# Mutating a nanobody against a Roadblock/LAMTOR2 domain

The target is a Roadblock/LAMTOR2 domain-containing protein from an Actinomycetota bacterium, and the binder is a 119-residue nanobody. All structures and binding outcomes here are computed, not measured.

Target sequence: MHPTPDLENVLRDLDRHVSADGWNQPPRLFALVAEDGGVSVVEQPWESNGEDVLRDLARISWPSDVTGAALSVQRILEPDHDVRLTVGALRTQEVATALRYRAHDQDAEVAIAANLAPRLERAVWDTLQG

Starting nanobody: QVQLVESGGGLVQAGGTLKLSCAASGSISSLVLMAWYRQAPGKQRELVASINLLGNTDYADSVKGRFTISKDNAENTLYLRMNSLKPEDTAVYYCKAARIGFLDFDKYWGQGTQVTVSS

Co-folded model of the target and the binder:
């Protein structure tokens, strides 16, 4: 499933924003708020130490005026196989992930699609259901 | 739930060429990385070449310029074309695939195919 232009654009912008701070960052959490002409992003003070991101996500509940959520997280398979994932969900049930490879760390080299990280996408979407 | 089956290994003289294949089946649409690794006797398994979801490739310095990784998406097959083979390329070559898992990557390995380069 391809994301809408709004979600795709938000995730592309978030990936670029987070990536400006380099690699080896802790997880970061963002509220998505619908506004005229698009979606605005508000970074949340997140007290996750990274030990169990999915458990920490399960404790999140958003006010009704928040229309989506996004999570930035790094996954390390092996040296030179690191990725940054920017995982987003909207209350309309739309999900997507932006995937940046550390070995090809350029804004033009970011892949964005649904179902690249289905368990994380579901976890982020679940925060919007409470 | 991804099966990887390598083929194309064998005995070849130094300077020769060999093409390895890795047929992928199962839930392959979300693979974010595919790669060839090799392990020579008494050595650790090492990355040889990788190809990502966007088609970008990366190579170990020891094979750069001699080996080419490629993927045929219609046939779901990963290839490694090996030119100018040297005795030090002798190893079991493994196909690897990865996707984003729950908290980590889900990783899949083939059984390996032997490449032996005689001097």
């Amino acid at each position: 499933m391809h994301p809408t232009p709004d979600l795709e654009n938000v995730l592309r912008d978030l990936d670029r924003h987070v990536s400006a701070d380099g690699w080896n960052q802790p997880p970061r959490l963002f509220a998505l708020v619908a506004e005229d002409g698009g979606v605005s992003v508000v970074e949340q003070p997140w007290e996750s130490n990274g030990e169990d991101v999915l458990r920490d996500l399960a404790r999140i509940s958003w006010p009704s005026d928040v229309t989506g959520a996004a999570l930035s997280v790094q996954r390390i398979l092996e040296p030179d196989h690191d990725v940054r994932l920017t995982v987003g969900a909207l209350r309309t049930q739309e999900v997507a992930t932006a995937l940046r490879y550390r070995a090809h760390d350029q804004d033009a080299e970011v892949a964005i699609a649904a179902n690249l990280a289905p368990r994380l996408e579901r976890a982020v979407w679940d925060t919007l259901q409470g | 739930q991804v099966q990887l089956v390598e083929s194309g290994g064998g005995l070849v003289q130094a300077g020769g060429t060999l093409k390895l294949s890795c047929a992928a089946s199962g839930s392959i649409s979300s693979l974010v990385l595919m790669a060839w690794y090799r392990q020579a006797p008494g050595k650790q398994r090492e990355l040889v070449a990788s190809i990502n979801l966007l088609g970008n490739t990366d190579y170990a310095d020891s094979v750069k310029g001699r080996f080419t990784i490629s993927k045929d998406n219609a046939e779901n097959t990963l290839y490694l074309r090996m030119n100018s083979l040297k005795p030090e390329d002798t190893a079991v070559y493994y196909c690897k695939a990865a996707r984003i898992g729950f908290l980590d990557f889900d990783k899949y390995w083939g059984q390996g195919t032997q490449v032996t380069v005689s001097s």

Residues are numbered sequentially along each chain, not by an antibody scheme.

The starting nanobody uses all three CDR loops. In CDR1 and CDR2, Val32 and Leu53 make backbone hydrogen bonds to target Tyr101, while Asn56 and Asp58 meet target His104. In CDR3, Ile100 rests against target Leu85, Leu116 and Ala117, and Phe105 lies across the target strand from Arg75 to Leu77.

Each design mutates the best one so far, called the parent.

## Lys107Tyr

As a variant of the starting design, Lys107Tyr is predicted to be a stronger binder. In CDR3, the lysine only packs against target Leu77. Tyrosine keeps that contact, adds packing on target Glu78 and hydrogen bonds to its backbone. A ring that covers a leucine while offering a hydroxyl seems well suited to this strand's end. This design becomes the parent.

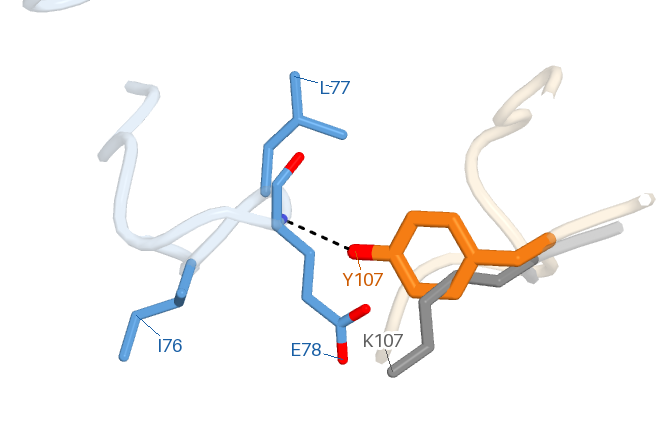
Lys107Tyr beside target Ile76, Leu77 and Glu78, with the old side chain in gray, the new one in orange and target residues in blue. Each close-up shows one of several predicted models, with close polar atoms joined by dashes; the text follows the consensus of the predictions, so the two can differ.

## Asp104Glu and Phe105Tyr

Carrying Asp104Glu and Phe105Tyr, the binder is expected to attach far less firmly. Asp104 only grazes target Arg75, and glutamate finds no lasting partner. Tyr105 keeps the phenylalanine's contacts with target Arg75, Ile76 and Leu77 but loses Val83. A hydroxyl may be unwelcome on that greasy patch, though either CDR3 mutation could be responsible. The parent stays.

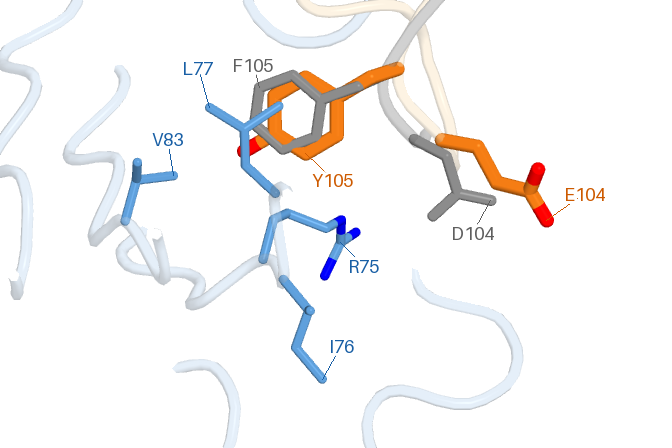
Phe105Tyr and Asp104Glu with target Arg75, Ile76, Leu77 and Val83.

## Asn56Ile and Phe102Leu

The pair Asn56Ile and Phe102Leu brings a predicted gain in affinity. In CDR2, the parent's Asn56 packs on target His104, and isoleucine extends that packing to Glu109, perhaps by covering the nonpolar stem of its side chain. In CDR3, Leu102 touches the same target helix residues as the phenylalanine, Leu54 and Arg119. The credit cannot be divided, and both mutations go into the new parent.

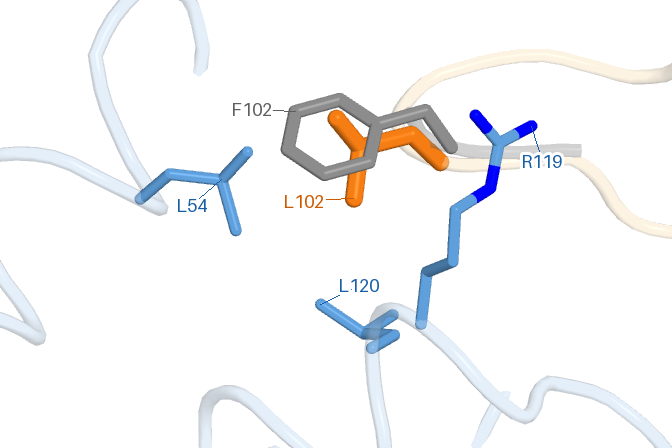
Phe102Leu with target Leu54, Arg119 and Leu120.

## Asp104Asn, Phe105Gly and Asp106Ile

The takeaway for Asp104Asn, Phe105Gly and Asp106Ile is that modelled binding deteriorates. Glycine gains a backbone hydrogen bond with target Ile76 but gives up all the ring's packing. Ile106 loses the aspartate's salt bridge to target Arg119, and Asn104 remains marginal. The new bond probably cannot repay those losses, and the mutations are dropped.

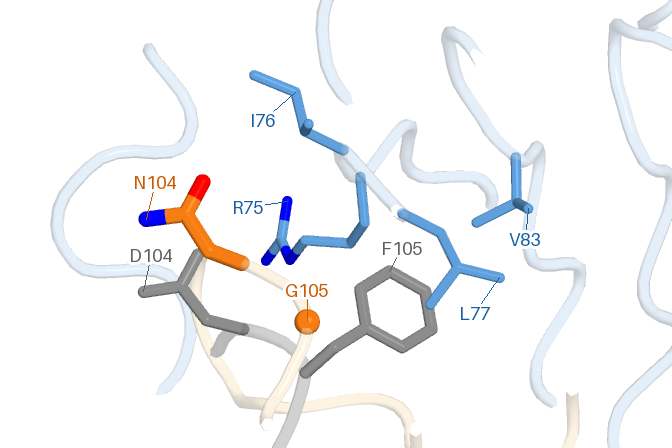
Phe105Gly and Asp104Asn with target Arg75, Ile76, Leu77 and Val83.

## Ile56Pro, Asp106Glu and Tyr107Asp

Together, Ile56Pro, Asp106Glu and Tyr107Asp are predicted to weaken binding greatly. Proline keeps target His104 but loses Glu109. Glu106, despite retaining the charge, does not hold the salt bridge to target Arg119. Asp107 gives up the tyrosine's packing and hydrogen bond, and may be repelled by target Glu78. Any of these could hurt, and the parent is unchanged.

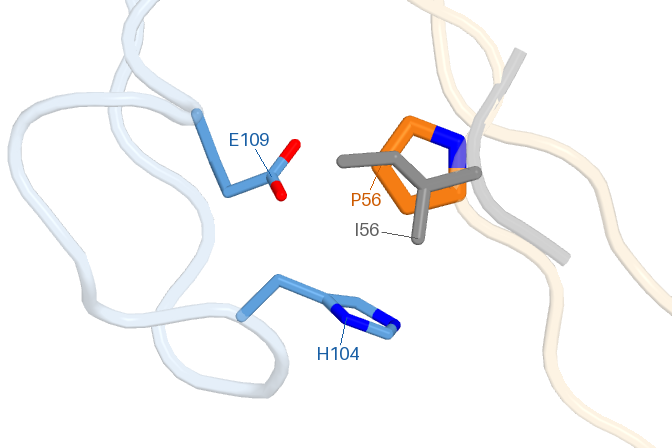
Ile56Pro with target His104 and Glu109.

## Asn52Ser and Leu53Phe

With Asn52Ser and Leu53Phe in CDR2, the nanobody is a weaker predicted binder than its parent. Serine still touches target Tyr101. Phe53 keeps the backbone hydrogen bond to that tyrosine and the packing on target Ala111 and Leu116, and adds Ala113. The binder's Leu54 slips off target Val110, but the contacts give no clear explanation. Neither mutation is kept.

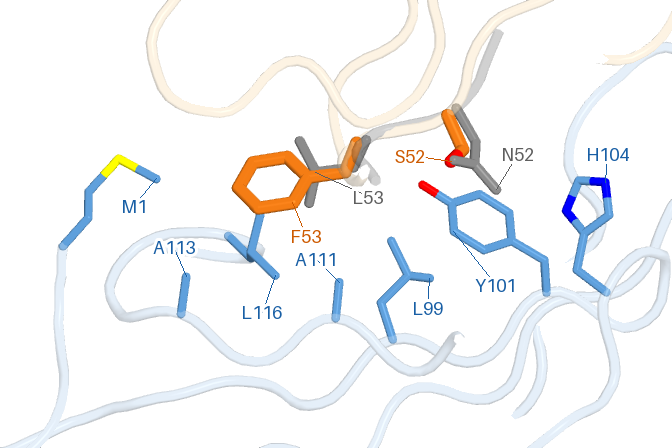
Leu53Phe and Asn52Ser with target residues including Leu99, Tyr101, Ala111, Ala113 and Leu116.

## Asn52Val

Carrying Asn52Val alone, the binder is expected to attach less firmly. Valine keeps the asparagine's contact with target Tyr101 and adds His104, while the binder's Leu54 again loses target Val110. An extra contact is no guarantee of a better design. Asparagine may help shape CDR2 in a way that valine cannot, and it stays.

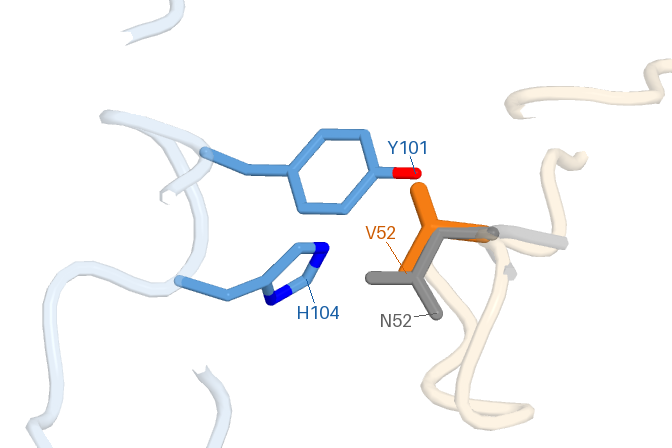
Asn52Val with target Tyr101 and His104.

## Leu33Phe and Ile100Tyr

Combining Leu33Phe and Ile100Tyr gives a computed loss in affinity. In CDR1, Phe33 touches target Leu77 just as leucine does. Tyr100 reaches target Arg75 and hydrogen bonds to it, keeping Leu85 and Ala117 but losing Leu116. The binder's Lys96 also loses its salt bridge to target Glu78, and Phe105 comes off Arg75. The larger rings may be displacing their neighbours, and the parent stands.

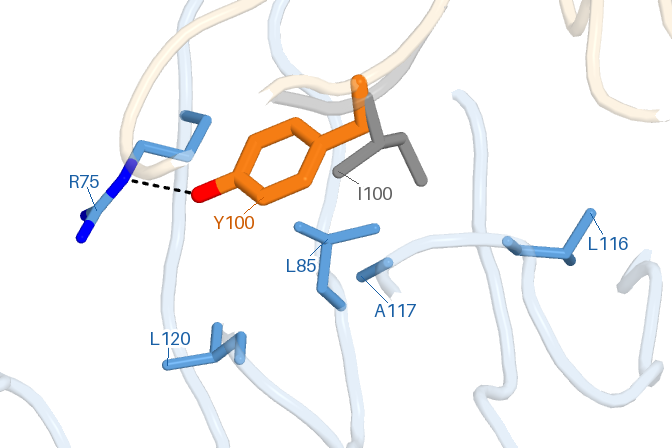
Ile100Tyr with target Arg75, Leu85, Leu116, Ala117 and Leu120.

## Ala98Ser

The takeaway for Ala98Ser is that predicted binding holds about steady. Alanine and serine both just brush target Leu77 from the base of CDR3, so the added hydroxyl seems to have little to do. The parent keeps its alanine.

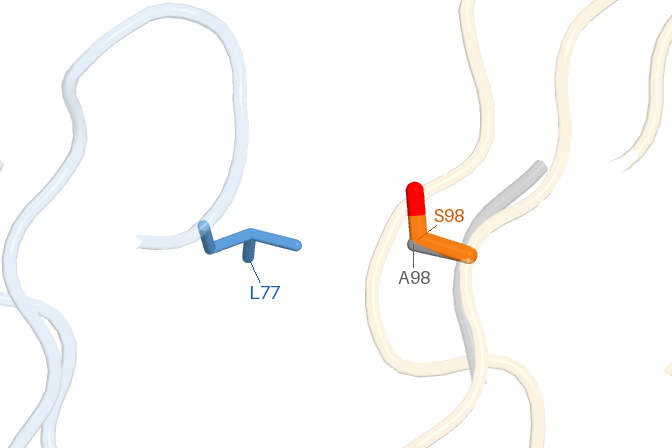
Ala98Ser beside target Leu77.

## Asp58Glu, Asp104Asn and Tyr107Phe

The combination of Asp58Glu, Asp104Asn and Tyr107Phe is predicted to weaken binding sharply. Glu58 preserves the hydrogen bond and packing with target His104, and Asn104 still only skims target Arg75. Phe107 keeps target Leu77 but loses both the packing and the backbone hydrogen bond at Glu78, although the binder's Tyr37 now bonds to that glutamate. The missing hydroxyl is a plausible cause, but it is not tested alone. All three mutations are discarded.

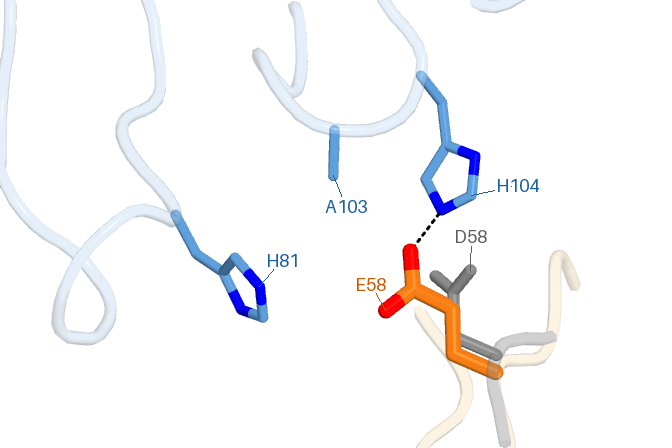
Asp58Glu with target His81, Ala103 and His104.

## Leu54Glu, Asp58Ile and Ile100Thr

As a variant of the parent, the design with Leu54Glu, Asp58Ile and Ile100Thr is a far weaker binder in the predictions. At CDR2 position 54, glutamate loses target Val110 and puts a negative charge against Glu109. Ile58 trades the hydrogen bond and packing at target His104 for contact with His81. Thr100 hydrogen bonds to the backbone of target Leu116 but no longer reaches Leu85. Each swap may mismatch its surroundings, and none is retained.

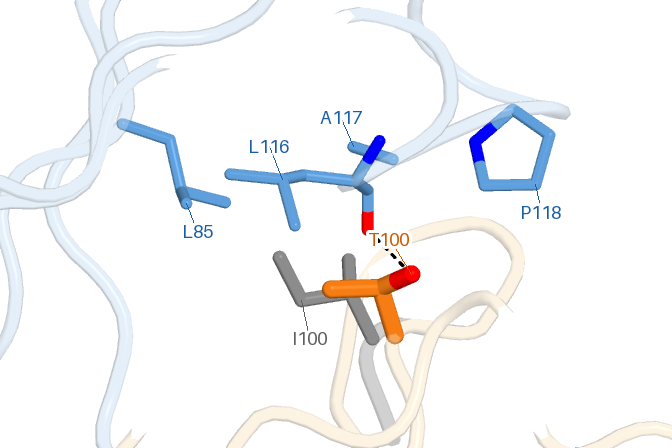
Ile100Thr with target Leu85, Leu116, Ala117 and Pro118.

## Leu54Glu and Asp58Glu

Carrying Leu54Glu and Asp58Glu, the binder is expected to attach much less firmly. Of the leucine's target partners, Glu109, Val110 and Ala111, the new Glu54 keeps only the alanine. Glu58 holds target His104 as aspartate does. Repulsion from target Glu109 is a natural suspect, but Asp58Glu also appears in an earlier large drop and cannot be cleared. The parent remains.

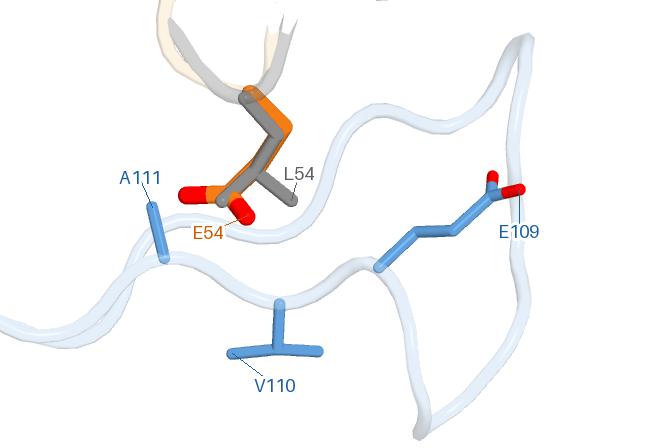
Leu54Glu with target Glu109, Val110 and Ala111.

## Leu54Met, Leu103Arg and Asp104Gly

The trio Leu54Met, Leu103Arg and Asp104Gly shows a predicted loss in affinity. Met54 keeps target Glu109 and Ala111 but not Val110. Arg103 preserves the packing on target Leu54 and the backbone hydrogen bond to Arg75, and adds a salt bridge to target Asp52. Gly104, like the aspartate, hardly meets the target. Extra flexibility in CDR3 might offset the salt bridge, but the contacts leave the cause open. The design is set aside.

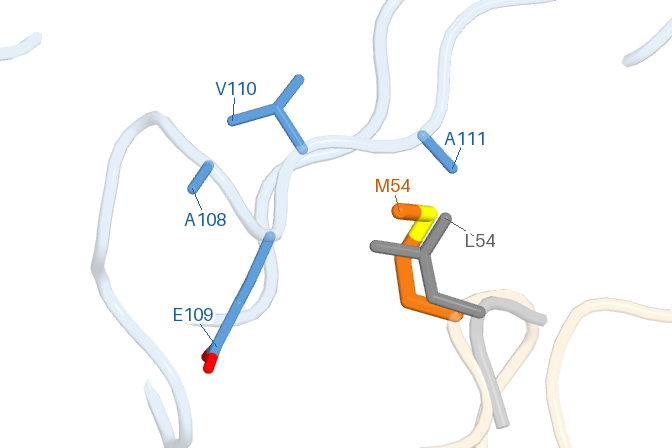
Leu54Met with target Ala108, Glu109, Val110 and Ala111.

## Leu54Ile and Ile56Arg

The takeaway for Leu54Ile and Ile56Arg is that computed binding deteriorates. Ile54 stays on target Glu109 and Ala111 but loses Val110. Arg56 keeps the packing on target His104 and Glu109 and forms a salt bridge with the latter. Exposed salt bridges often yield little because both charges must shed water, and leucine's shape may simply fit position 54 better. The parent is kept.

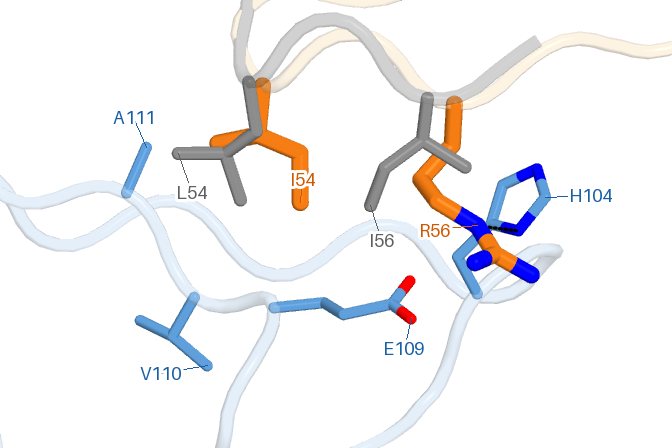
Leu54Ile and Ile56Arg with target His104, Glu109, Val110 and Ala111.

## Ser30Arg, Leu102Asp and Phe105Met

Together, Ser30Arg, Leu102Asp and Phe105Met are predicted to strengthen binding. In CDR1, Ser30 scarcely reaches target Leu116, whereas arginine packs on Asn115 and Leu116 and hydrogen bonds to the backbone of Ala114. Asp102 keeps the contacts with target Leu54 and Arg119, whose positive charge may suit it. Met105 lets go of target Arg75 and Ile76 but holds Leu77 and Val83.

No mutation can be credited alone. The binder's Leu54 loses target Val110 here too, so that contact seems dispensable. All three mutations are carried forward.

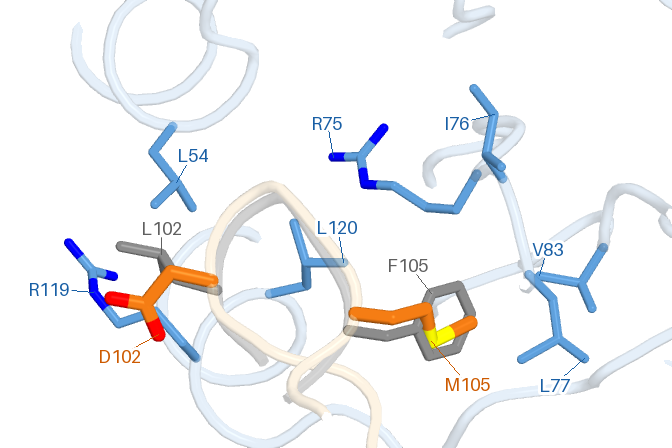
Phe105Met and Leu102Asp with target residues including Leu54, Leu77, Val83 and Arg119.

## What this target wants from a binder

That last design is the best overall, with a confidently modelled interface and far better predicted binding than the start. It carries Ser30Arg, Asn56Ile, Phe102Asp (by way of leucine), Phe105Met and Lys107Tyr.

Final sequence: QVQLVESGGGLVQAGGTLKLSCAASGSISRLVLMAWYRQAPGKQRELVASINLLGITDYADSVKGRFTISKDNAENTLYLRMNSLKPEDTAVYYCKAARIGDLDMDYYWGQGTQVTVSS

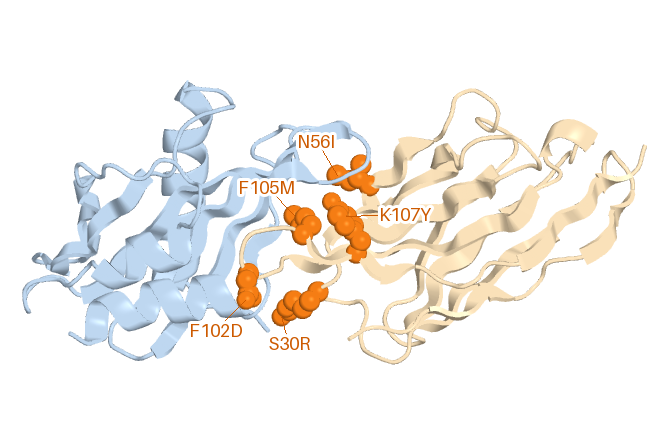
The whole final complex, with the target in pale blue, the binder in pale orange and the side chains that differ from the start as orange spheres.

The predictions favor nonpolar cover for the target's strands, along with hydrogen bonds to its backbone. Tyrosine at binder position 107, bonding to target Glu78, is the only gain traced to a single mutation. Position 105 does well with methionine or phenylalanine over target Leu77 and Val83, and position 100 with isoleucine against Leu85, Leu116 and Ala117. Arg30 reaches the target loop at Ala114, while position 102 accepts aromatic, aliphatic or acidic side chains beside target Arg119.

In CDR2, the predictions favor Asn52, leucines at 53 and 54, Ile56 over target His104 and Glu109, and Asp58 bonded to that histidine. The binder's backbone hydrogen bonds from positions 32 and 53 to target Tyr101, and from 103 to Arg75, are present in both the starting and final designs.

They disfavor valine at binder position 52 and, on evidence from combined mutations, acids at 54 or 107, tyrosine or glycine at 105, and tyrosine or threonine at 100. Every design that replaces the binder's Leu54, Asp58, Asp104 or Asp106 also fares worse, though none tests that change alone. On this target, a new salt bridge or an extra contact is not enough by itself to signal better predicted binding.